Reviewing a helical minibinder against a bacterial Peptidase S1 protein

An aspartate in a loop, with a glutamate just before it in the chain, gives this target site its most distinctive feature: a patch of negative charge beside a largely greasy surface. The target is a bacterial protein annotated as Peptidase S1, and the sequence shown may be only one domain of it. The binder is a minibinder of 79 residues that meets the target with two of its helices, the first and the third. All the structures and binding effects described here are computed by models, not measured, and none should be taken as an experimental finding.

The target sequence is: MRLLIAATACALVFTGAATAQDYNANPNYGDITLAPGFTPDPHLVSLRAGGNVSATAAGSGCSGYITSAPDFRLTWGGKGSLNLKISVLSKADTTLVVNGPNGEWYCDDDTGEDNNPLITLGSLAGRYEIWVGTYSSGDPQPAVLSISELTNF

The starting design is: DEKDMLIKMAKDLIQGLISGKAEAKEKYKMMLEQFIKLYQKLLEEAKAVDEMSEEEVKETQQFLDLLNYIMNKVKKMVQ

Backbone model:
């Protein structure tokens, strides 16, 4: 009796084969809480870009391939005197997908330098889930995620 | 582990190069250059004696290429 109840609960936990991103999953590369004026600036995250989930599930303006779980989670204290910029340093053709505290999706694949992605966040405080994907499907690619009030790439 | 330490050392050097004091940035650049040269040499030695898998070689070379790309990009930004 108890094993059957536990097996039923475990089956519910295991039923999620991801065909889309899951912004509630634990982030692959950790999390941070930042507020205006944070140091060091930029905050840098070394990661591998890409994954097996199409980013188009987040919206028609989103492209590329990401993991189901976010790569990084930012708890943001809100806008100070400067905008907050999320950008990526990589030789690979990468894309950025961000889910904000209001549930809105932000996507970019070529606004930064060298066609690297850049997203400028507004004043809304709260949790941002960040994915760094690749434009084409394939092997994960090395990248550095940059969170900064001072610079972008 | 050893891979995580390598990544952390590289990240710390990049951090210093980007957000360090002006008088220290040249030091971080030199240290990052030496880091890249050392690990490029180690990779070539490991390839020569067939000590690394094809995938490990590829991933290591991609990482070193990324570090060199970042170093050159940040150098241009301070000019």
């Amino acid at each position: 009796m108890r094993l059957l109840i536990a097996a039923t609960a475990c089956a519910l936990v295991f039923t999620g084969a991801a065909t889309a991103q899951d912004y509630n999953a634990n982030p692959n590369y950790g999390d941070i809480t930042l507020a205006p004026g944070f140091t060091p600036d930029p905050h840098l995250v070394s990661l591998r870009a890409g994954g097996n989930v199409s980013a188009t599930a987040a919206g028609s303006g989103c492209s590329g391939y990401i993991t189901s779980a976010p790569d990084f989670r930012l708890t943001w204290g809100g806008k100070g005197s400067l905008n907050l910029k999320i950008s990526v340093l990589s030789k690979a053709d990468t894309t950025l997908v961000v889910n904000g505290p209001n549930g809105e999706w932000y996507c970019d694949d070529d606004t930064g330098e060298d066609n690297n992605p850049l997203i400028t966040l507004g004043s809304l405080a709260g949790r941002y889930e960040i994915w760094v994907g690749t434009y084409s499907s394939g092997d994960p690619q090395p990248a550095v995620l940059s969170i900064s009030e001072l610079t972008n790439f | 582990d050893e891979k995580d330490m390598l990544i952390k050392m590289a990240k710390d050097l990049i951090q210093g190069l980007i957000s360090g004091k002006a008088e220290a940035k040249e030091k971080y650049k030199m240290m990052l250059e030496q880091f890249i040269k050392l690990y490029q040499k180690l990779l070539e030695e490991a390839k020569a004696v067939d000590e690394m898998s094809e995938e490990e070689v590829k991933e290591t070379q991609q990482f070193l290429d990324l570090l060199n790309y970042i170093m050159n990009k940040v150098k241009k930004m301070v000019q």

The aspartate is the target's Asp114, and its partner is Glu113. Around them the target offers Leu89, Ser90, Lys91 and Asn116. Further along are Pro142, Ala143 and Val144, and another group is formed by Pro40, Asp41, Pro42 and Leu44, with Phe153 close to the end of the chain. In the starting model, the binder's helix 3 places Tyr69 and Lys73 at the acidic patch, Leu66 and Ile70 on the greasy strand residues, and Lys58 against the target's Asp139. Helix 1 covers the proline-rich loop and Leu44 with Lys11, Gln15 and Ile18.

The first mutant carries the substitution L66A, in helix 3. Leu66 of the binder packs against the target's Ser90, Pro142 and Ala143. The predicted effect is strongly negative, and the starting design remains the best design so far. The model finds no reliable placement for the mutant, so its contacts cannot be compared one by one. A likely reason is size: alanine has much less greasy surface than leucine to offer these target residues.

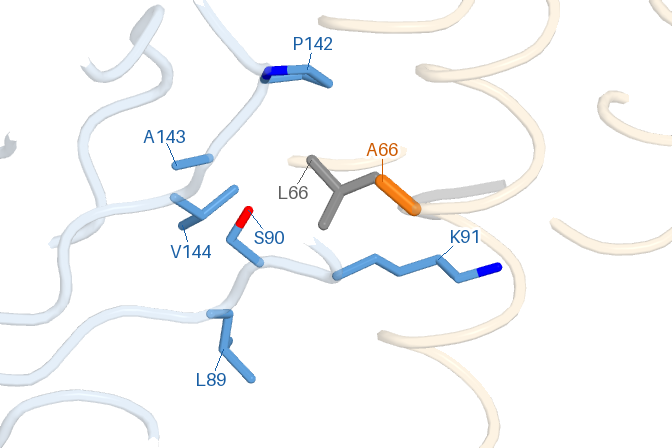
Close-up of L66A, with the old side chain in gray, the new one in orange and target residues, including Ser90, Pro142 and Ala143, in blue. Here and below, any dashes link polar atoms that lie close in one sampled model; a bond that most other predictions lack is treated as absent in the text.

The next mutant has I18F in helix 1, where the binder's Ile18 rests on the target's Pro42 and Phe153. This substitution is expected to hurt binding badly, so isoleucine stays. Yet Phe18 reaches more of the target, adding Leu44 and Leu89 to the original two, and the binder's Ser19 gains a hydrogen bond to the backbone of Pro42. Against that, helix 3 loses two contacts, Ile70 with Val144 and Met77 with Phe153. The larger ring probably fits only at the expense of its neighbors.

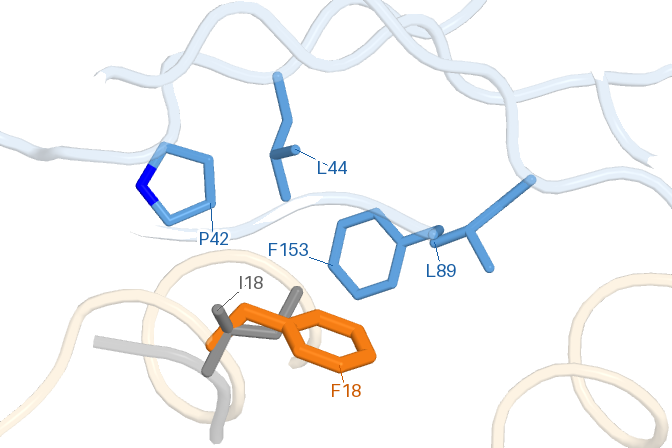
Close-up of I18F beside the target's Pro42, Leu44, Leu89 and Phe153.

In the third helix, I70V trims a residue that sits against the target's Leu89 and Val144. The predicted effect is negative and large, and the substitution is not kept. Val70 still meets Leu89 but no longer reaches Val144. Valine is slightly smaller than isoleucine, which plausibly accounts for the missing contact, though such a small trim seems a modest cause for so large a predicted loss.

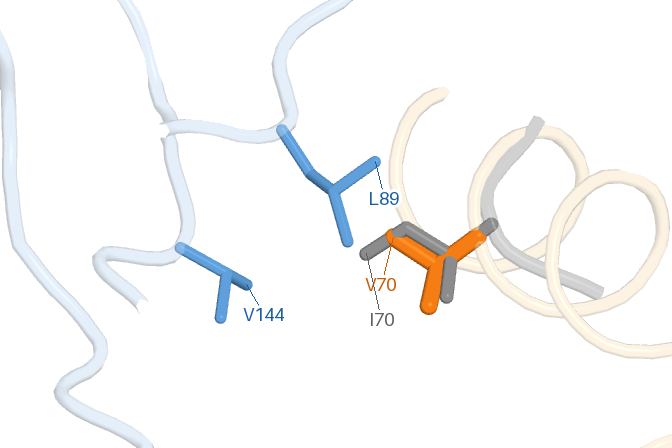
Close-up of I70V near the target's Leu89 and Val144.

Q15K changes the middle of helix 1's contact surface. Gln15 of the binder packs on the target's Pro40 and Leu44, and its side chain hydrogen-bonds to the backbone of Pro42. With lysine in its place, binding is expected to suffer heavily, and glutamine is retained. The mutant has no trustworthy predicted pose, so the fate of each contact is unknown. Lysine brings a positive charge and a longer chain to a place where a neutral polar group was at work, which may be the difficulty.

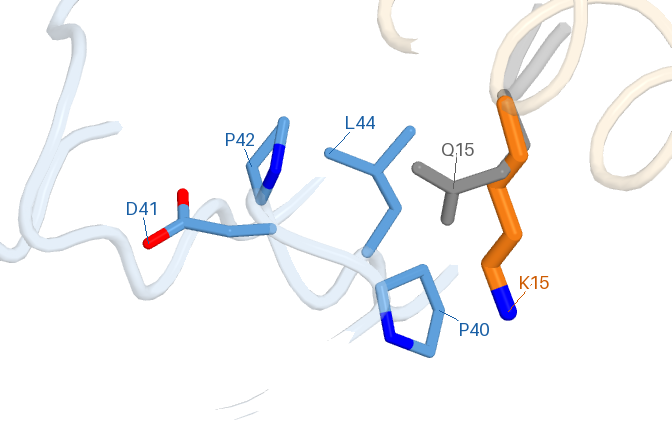
Close-up of Q15K by the target's Pro40, Asp41, Pro42 and Leu44.

With D65Y, a small acidic residue of helix 3 becomes a large aromatic one. Asp65 only grazes the target's Lys91. Even so, the mutant is expected to bind far less well, and the best design so far is unchanged. The model offers no dependable arrangement for Tyr65. Its bulk may be hard to place here, but the contacts themselves do not explain the size of the effect.

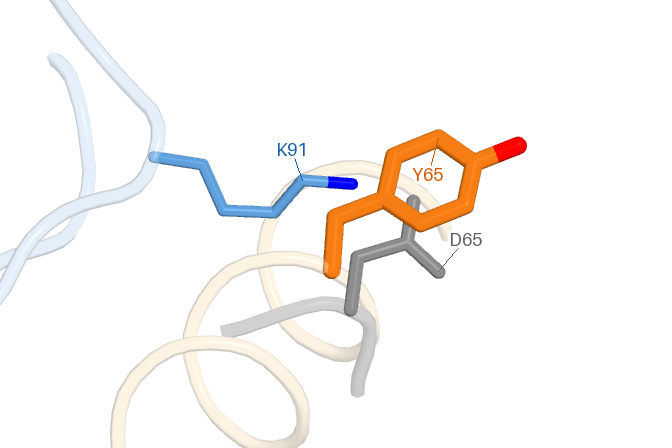
Close-up of D65Y and the target's Lys91.

Q15W returns to the binder residue that touches Pro40 and Leu44 and hydrogen-bonds to the backbone of Pro42. The predicted effect is again strongly negative, and Gln15 stays. As with lysine at this position, no pose can be relied on. Tryptophan is much bulkier and mostly nonpolar, so it probably suits this polar contact poorly.

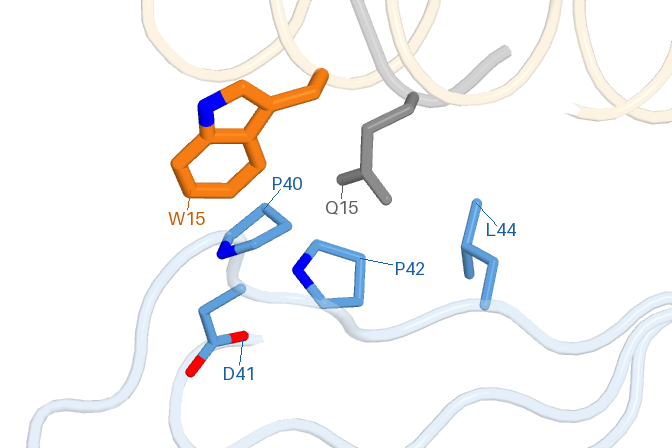
Close-up of Q15W by the target's Pro40, Asp41, Pro42 and Leu44.

K58F sits at the start of helix 3's contact surface, where the binder's Lys58 forms a salt bridge, a pairing of opposite charges, with the target's Asp139. The substitution is expected to hurt, though less severely than those before it, and it is set aside. Phe58 makes no lasting contact with the target. Phenylalanine has no charge with which to answer the aspartate, which is the likely cause.

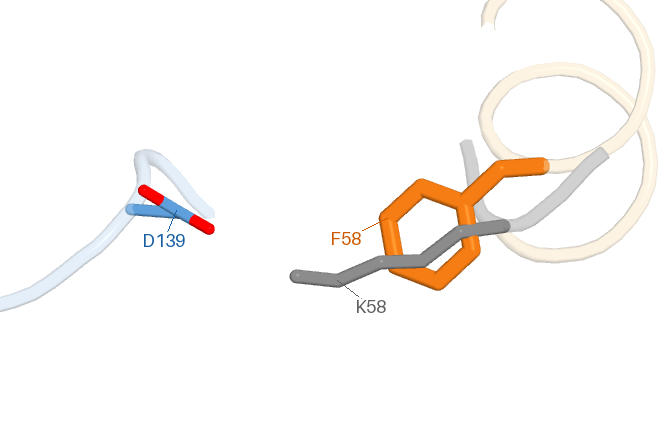
Close-up of K58F and the target's Asp139.

L66E puts an acid where the binder's Leu66 packs on Ser90, Pro142 and Ala143 of the target. Binding is predicted to be much weaker, and leucine remains. Once more the model cannot place the mutant with any confidence. A charged side chain is a poor match for a greasy patch, and together with the alanine result this suggests that the position needs both size and a nonpolar character.

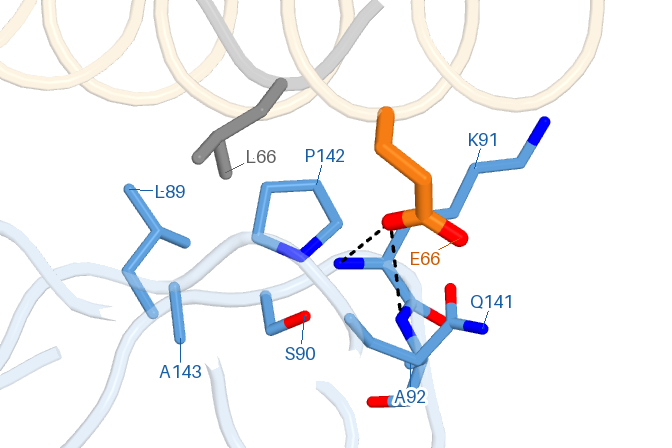
Close-up of L66E with target residues including Ser90, Pro142 and Ala143.

Y69H affects the residue that meets the acidic patch. The binder's Tyr69 packs on the target's Ser90 and Lys91 and hydrogen-bonds to Asp114 and Asn116. The predicted effect is plainly negative, so tyrosine is kept. His69 still packs on Lys91, but the contact with Ser90 and both hydrogen bonds are gone. Histidine is also aromatic but smaller, and it probably cannot cover the same ground.

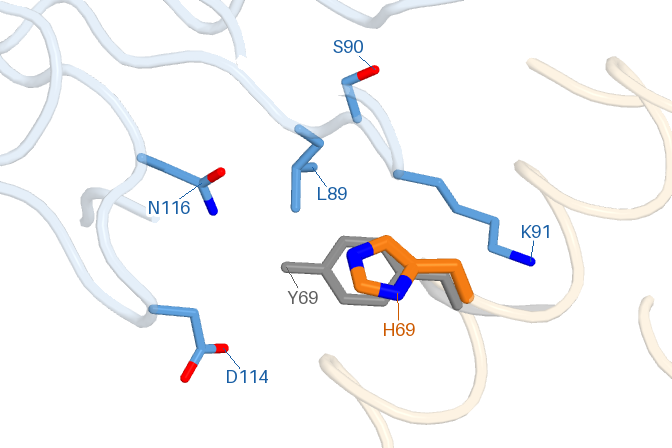
Close-up of Y69H near the target's Ser90, Lys91, Asp114 and Asn116.

V74L enlarges a greasy residue toward the end of helix 3. Val74 of the binder makes only a marginal contact with the target's Phe153. This substitution is expected to help, and the mutant becomes the best design so far, so every later substitution is made on top of Leu74. The new side chain packs properly on Phe153, and in helix 1 the binder's Ile18 picks up contact with Leu44. Leucine's extra size likely lets it reach the phenylalanine.

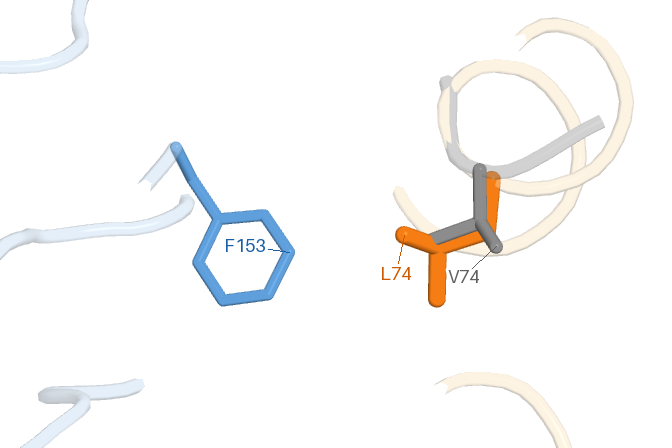
Close-up of V74L and the target's Phe153.

On this new background, Q15E swaps glutamine for a negatively charged residue of nearly the same size. Gln15 still packs on Pro40 and Leu44 and hydrogen-bonds to the backbone of Pro42. The mutant is expected to do far worse, and glutamine stays. Glu15 keeps the packing but loses the hydrogen bond, while elsewhere Ile18 lets go of Leu44 and Leu66 lets go of Ser90. Since lysine also fails here, a charge of either sign appears unwelcome.

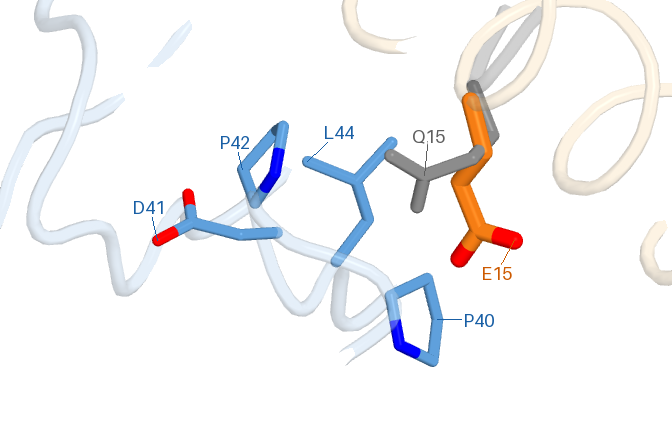
Close-up of Q15E by the target's Pro40, Asp41, Pro42 and Leu44.

E2D is a conservative change near the start of helix 1, at a binder residue with no steady contact to the target. The predicted effect is close to nil, and the best design so far keeps its glutamate. Asp2 makes no steady contact either. One acid replaces another away from the interface, so little change is unsurprising.

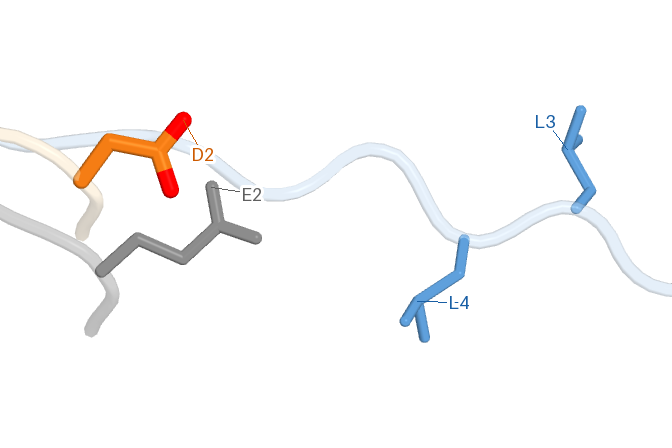
Close-up of E2D, with the target's Leu3 and Leu4 drawn.

K73Q removes a positive charge from helix 3. In the starting model the binder's Lys73 forms salt bridges with the target's Glu113 and Asp114; in the current best model only its packing on Leu89 is seen. The substitution is expected to hurt a great deal, and lysine is retained. No reliable pose emerges for the mutant. Glutamine is neutral, so it probably cannot satisfy the acidic pair as lysine can.

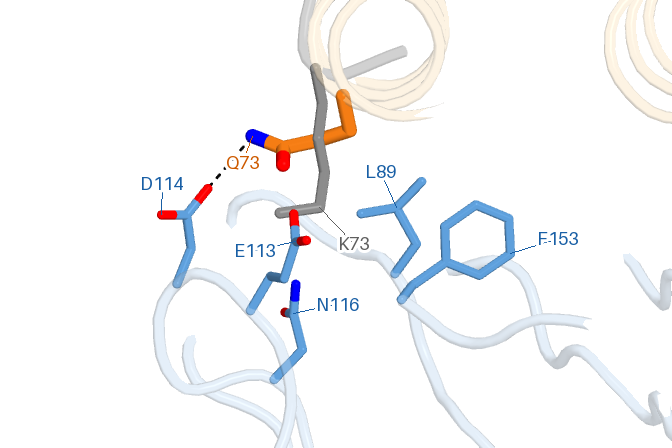
Close-up of K73Q near the target's Leu89, Glu113, Asp114 and Phe153.

Y69D places an acid at the aromatic position already seen with histidine. In the current best model, the binder's Tyr69 packs on the target's Ser90 and Lys91. Binding is predicted to fall sharply, more so than with histidine, and tyrosine stays. The model gives no pose worth reading in detail. Aspartate loses the aromatic ring and adds negative charge close to the target's own acids, a likely source of repulsion.

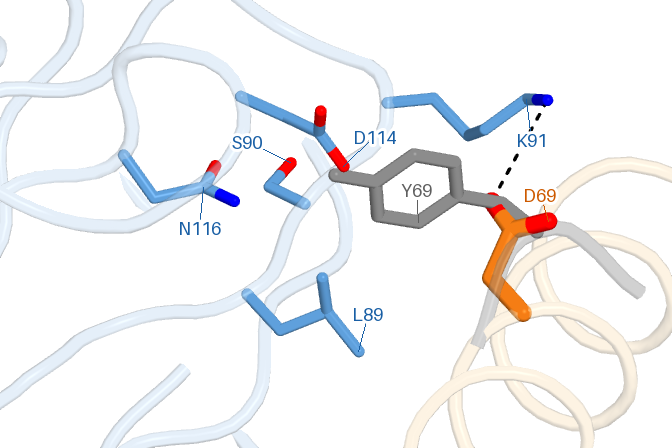
Close-up of Y69D near the target's Ser90, Lys91, Asp114 and Asn116.

S19T adds a little bulk in helix 1, where the binder's Ser19 lightly touches the target's Asp41. The mutant is predicted to be about level with the best design so far, and serine is kept. Thr19 brushes Pro42 as well as Asp41, both lightly. The two side chains are similar in size and polarity, which fits the lack of a clear effect.

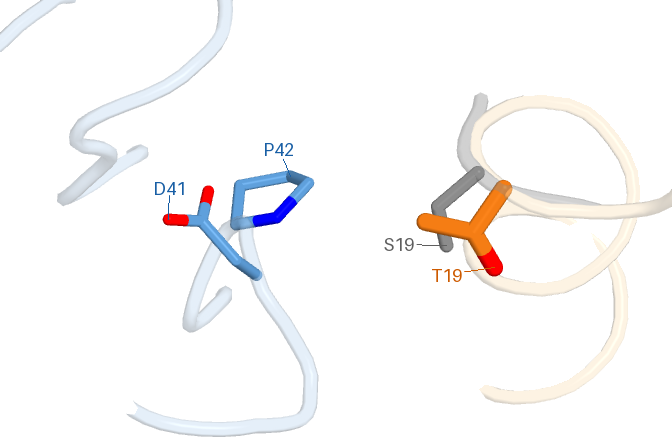
Close-up of S19T with the target's Asp41 and Pro42.

K11A shortens a side chain in helix 1. The binder's Lys11 has only light contact with the target's Leu44 and Ser46 in the current model. Despite that, the substitution is expected to hurt severely, and it goes no further. Ala11 has no steady contact, although Ser19 gains a hydrogen bond to the backbone of Asp41. Alanine is probably too short to reach the strand, but the loss is larger than such light contacts would suggest.

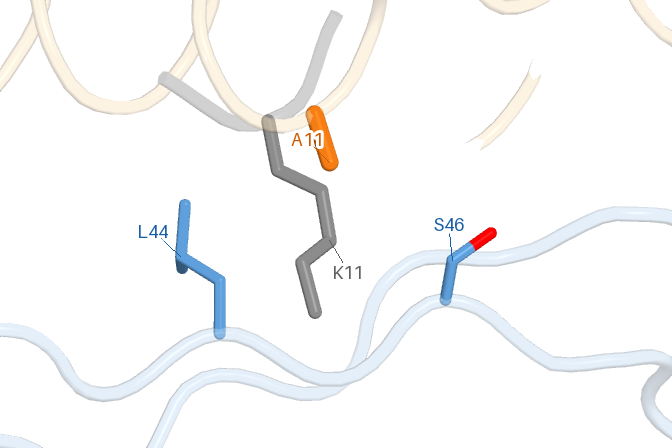
Close-up of K11A with the target's Leu44 and Ser46.

D65K reverses the charge of the helix 3 residue that skims the target's Lys91. The predicted effect is positive, and Lys65 joins Leu74 in the best design so far. Lys65 itself still only skims Lys91, and two positive charges would not be expected to attract. The changes lie elsewhere: Lys11 gains a hydrogen bond to Ser46, and Ile14 now packs on Pro42 and Phe153, while Ile18 loses Leu44 and Phe153 and Glu59 loses Arg48. The direct contact does not explain the gain, which may come from this resettling of the interface.

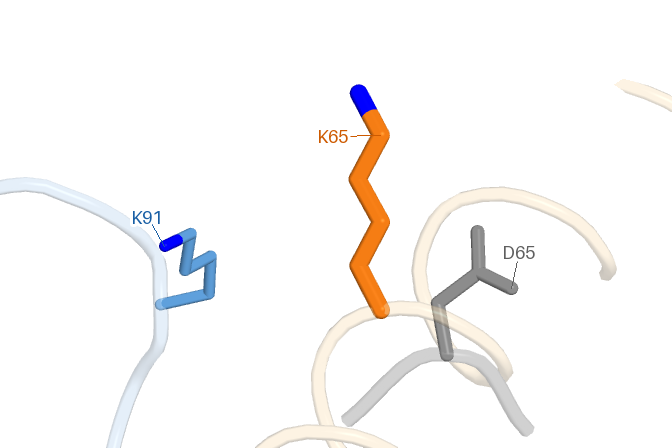
Close-up of D65K and the target's Lys91.

The overall best design is therefore the starting sequence with V74L and D65K, and it is predicted to bind far better than the start.

The final design is: DEKDMLIKMAKDLIQGLISGKAEAKEKYKMMLEQFIKLYQKLLEEAKAVDEMSEEEVKETQQFLKLLNYIMNKLKKMVQ

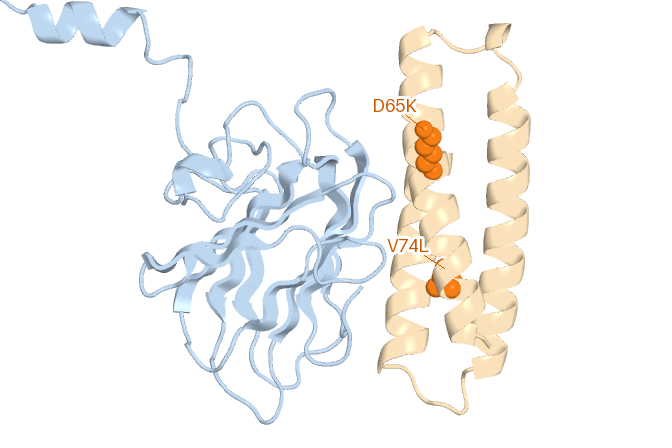
The whole final complex, with the target in pale blue, the binder in pale orange and the side chains that differ from the start as orange spheres.

What this target wants from a binder, as far as the predictions go, begins at the acidic patch. They favor a lysine at binder position 73, facing Glu113 and Asp114, and a tyrosine at 69, which in the final model packs around Leu89, Ser90 and Lys91 and hydrogen-bonds to Asp114 and Asn116. Neutral glutamine at 73, and histidine or especially aspartate at 69, are best avoided. Lysine at 58 is favored for its salt bridge with Asp139.

Against Pro142 and Ala143, position 66 calls for a full-sized greasy side chain; both alanine and glutamate are predicted to cost a great deal. On helix 1, position 15 favors a neutral polar glutamine that packs on the prolines and Leu44 and bonds to the backbone of Pro42, with lysine, glutamate and tryptophan all predicted to be poor. Position 11 favors a lysine long enough to reach Leu44 and Ser46, and position 18 favors isoleucine over phenylalanine, a reminder that more contacts at one residue do not guarantee a better whole.

Some lessons are less firm. Isoleucine is preferred to valine at 70 and leucine to valine at 74, yet neither residue is among the main contacts of the final model, so their roles may be partly indirect. At 65, lysine is favored and tyrosine is not, for reasons the contacts leave open. Positions 2 and 19 tolerate the small changes tried, so they offer little leverage, at least for swaps that mild.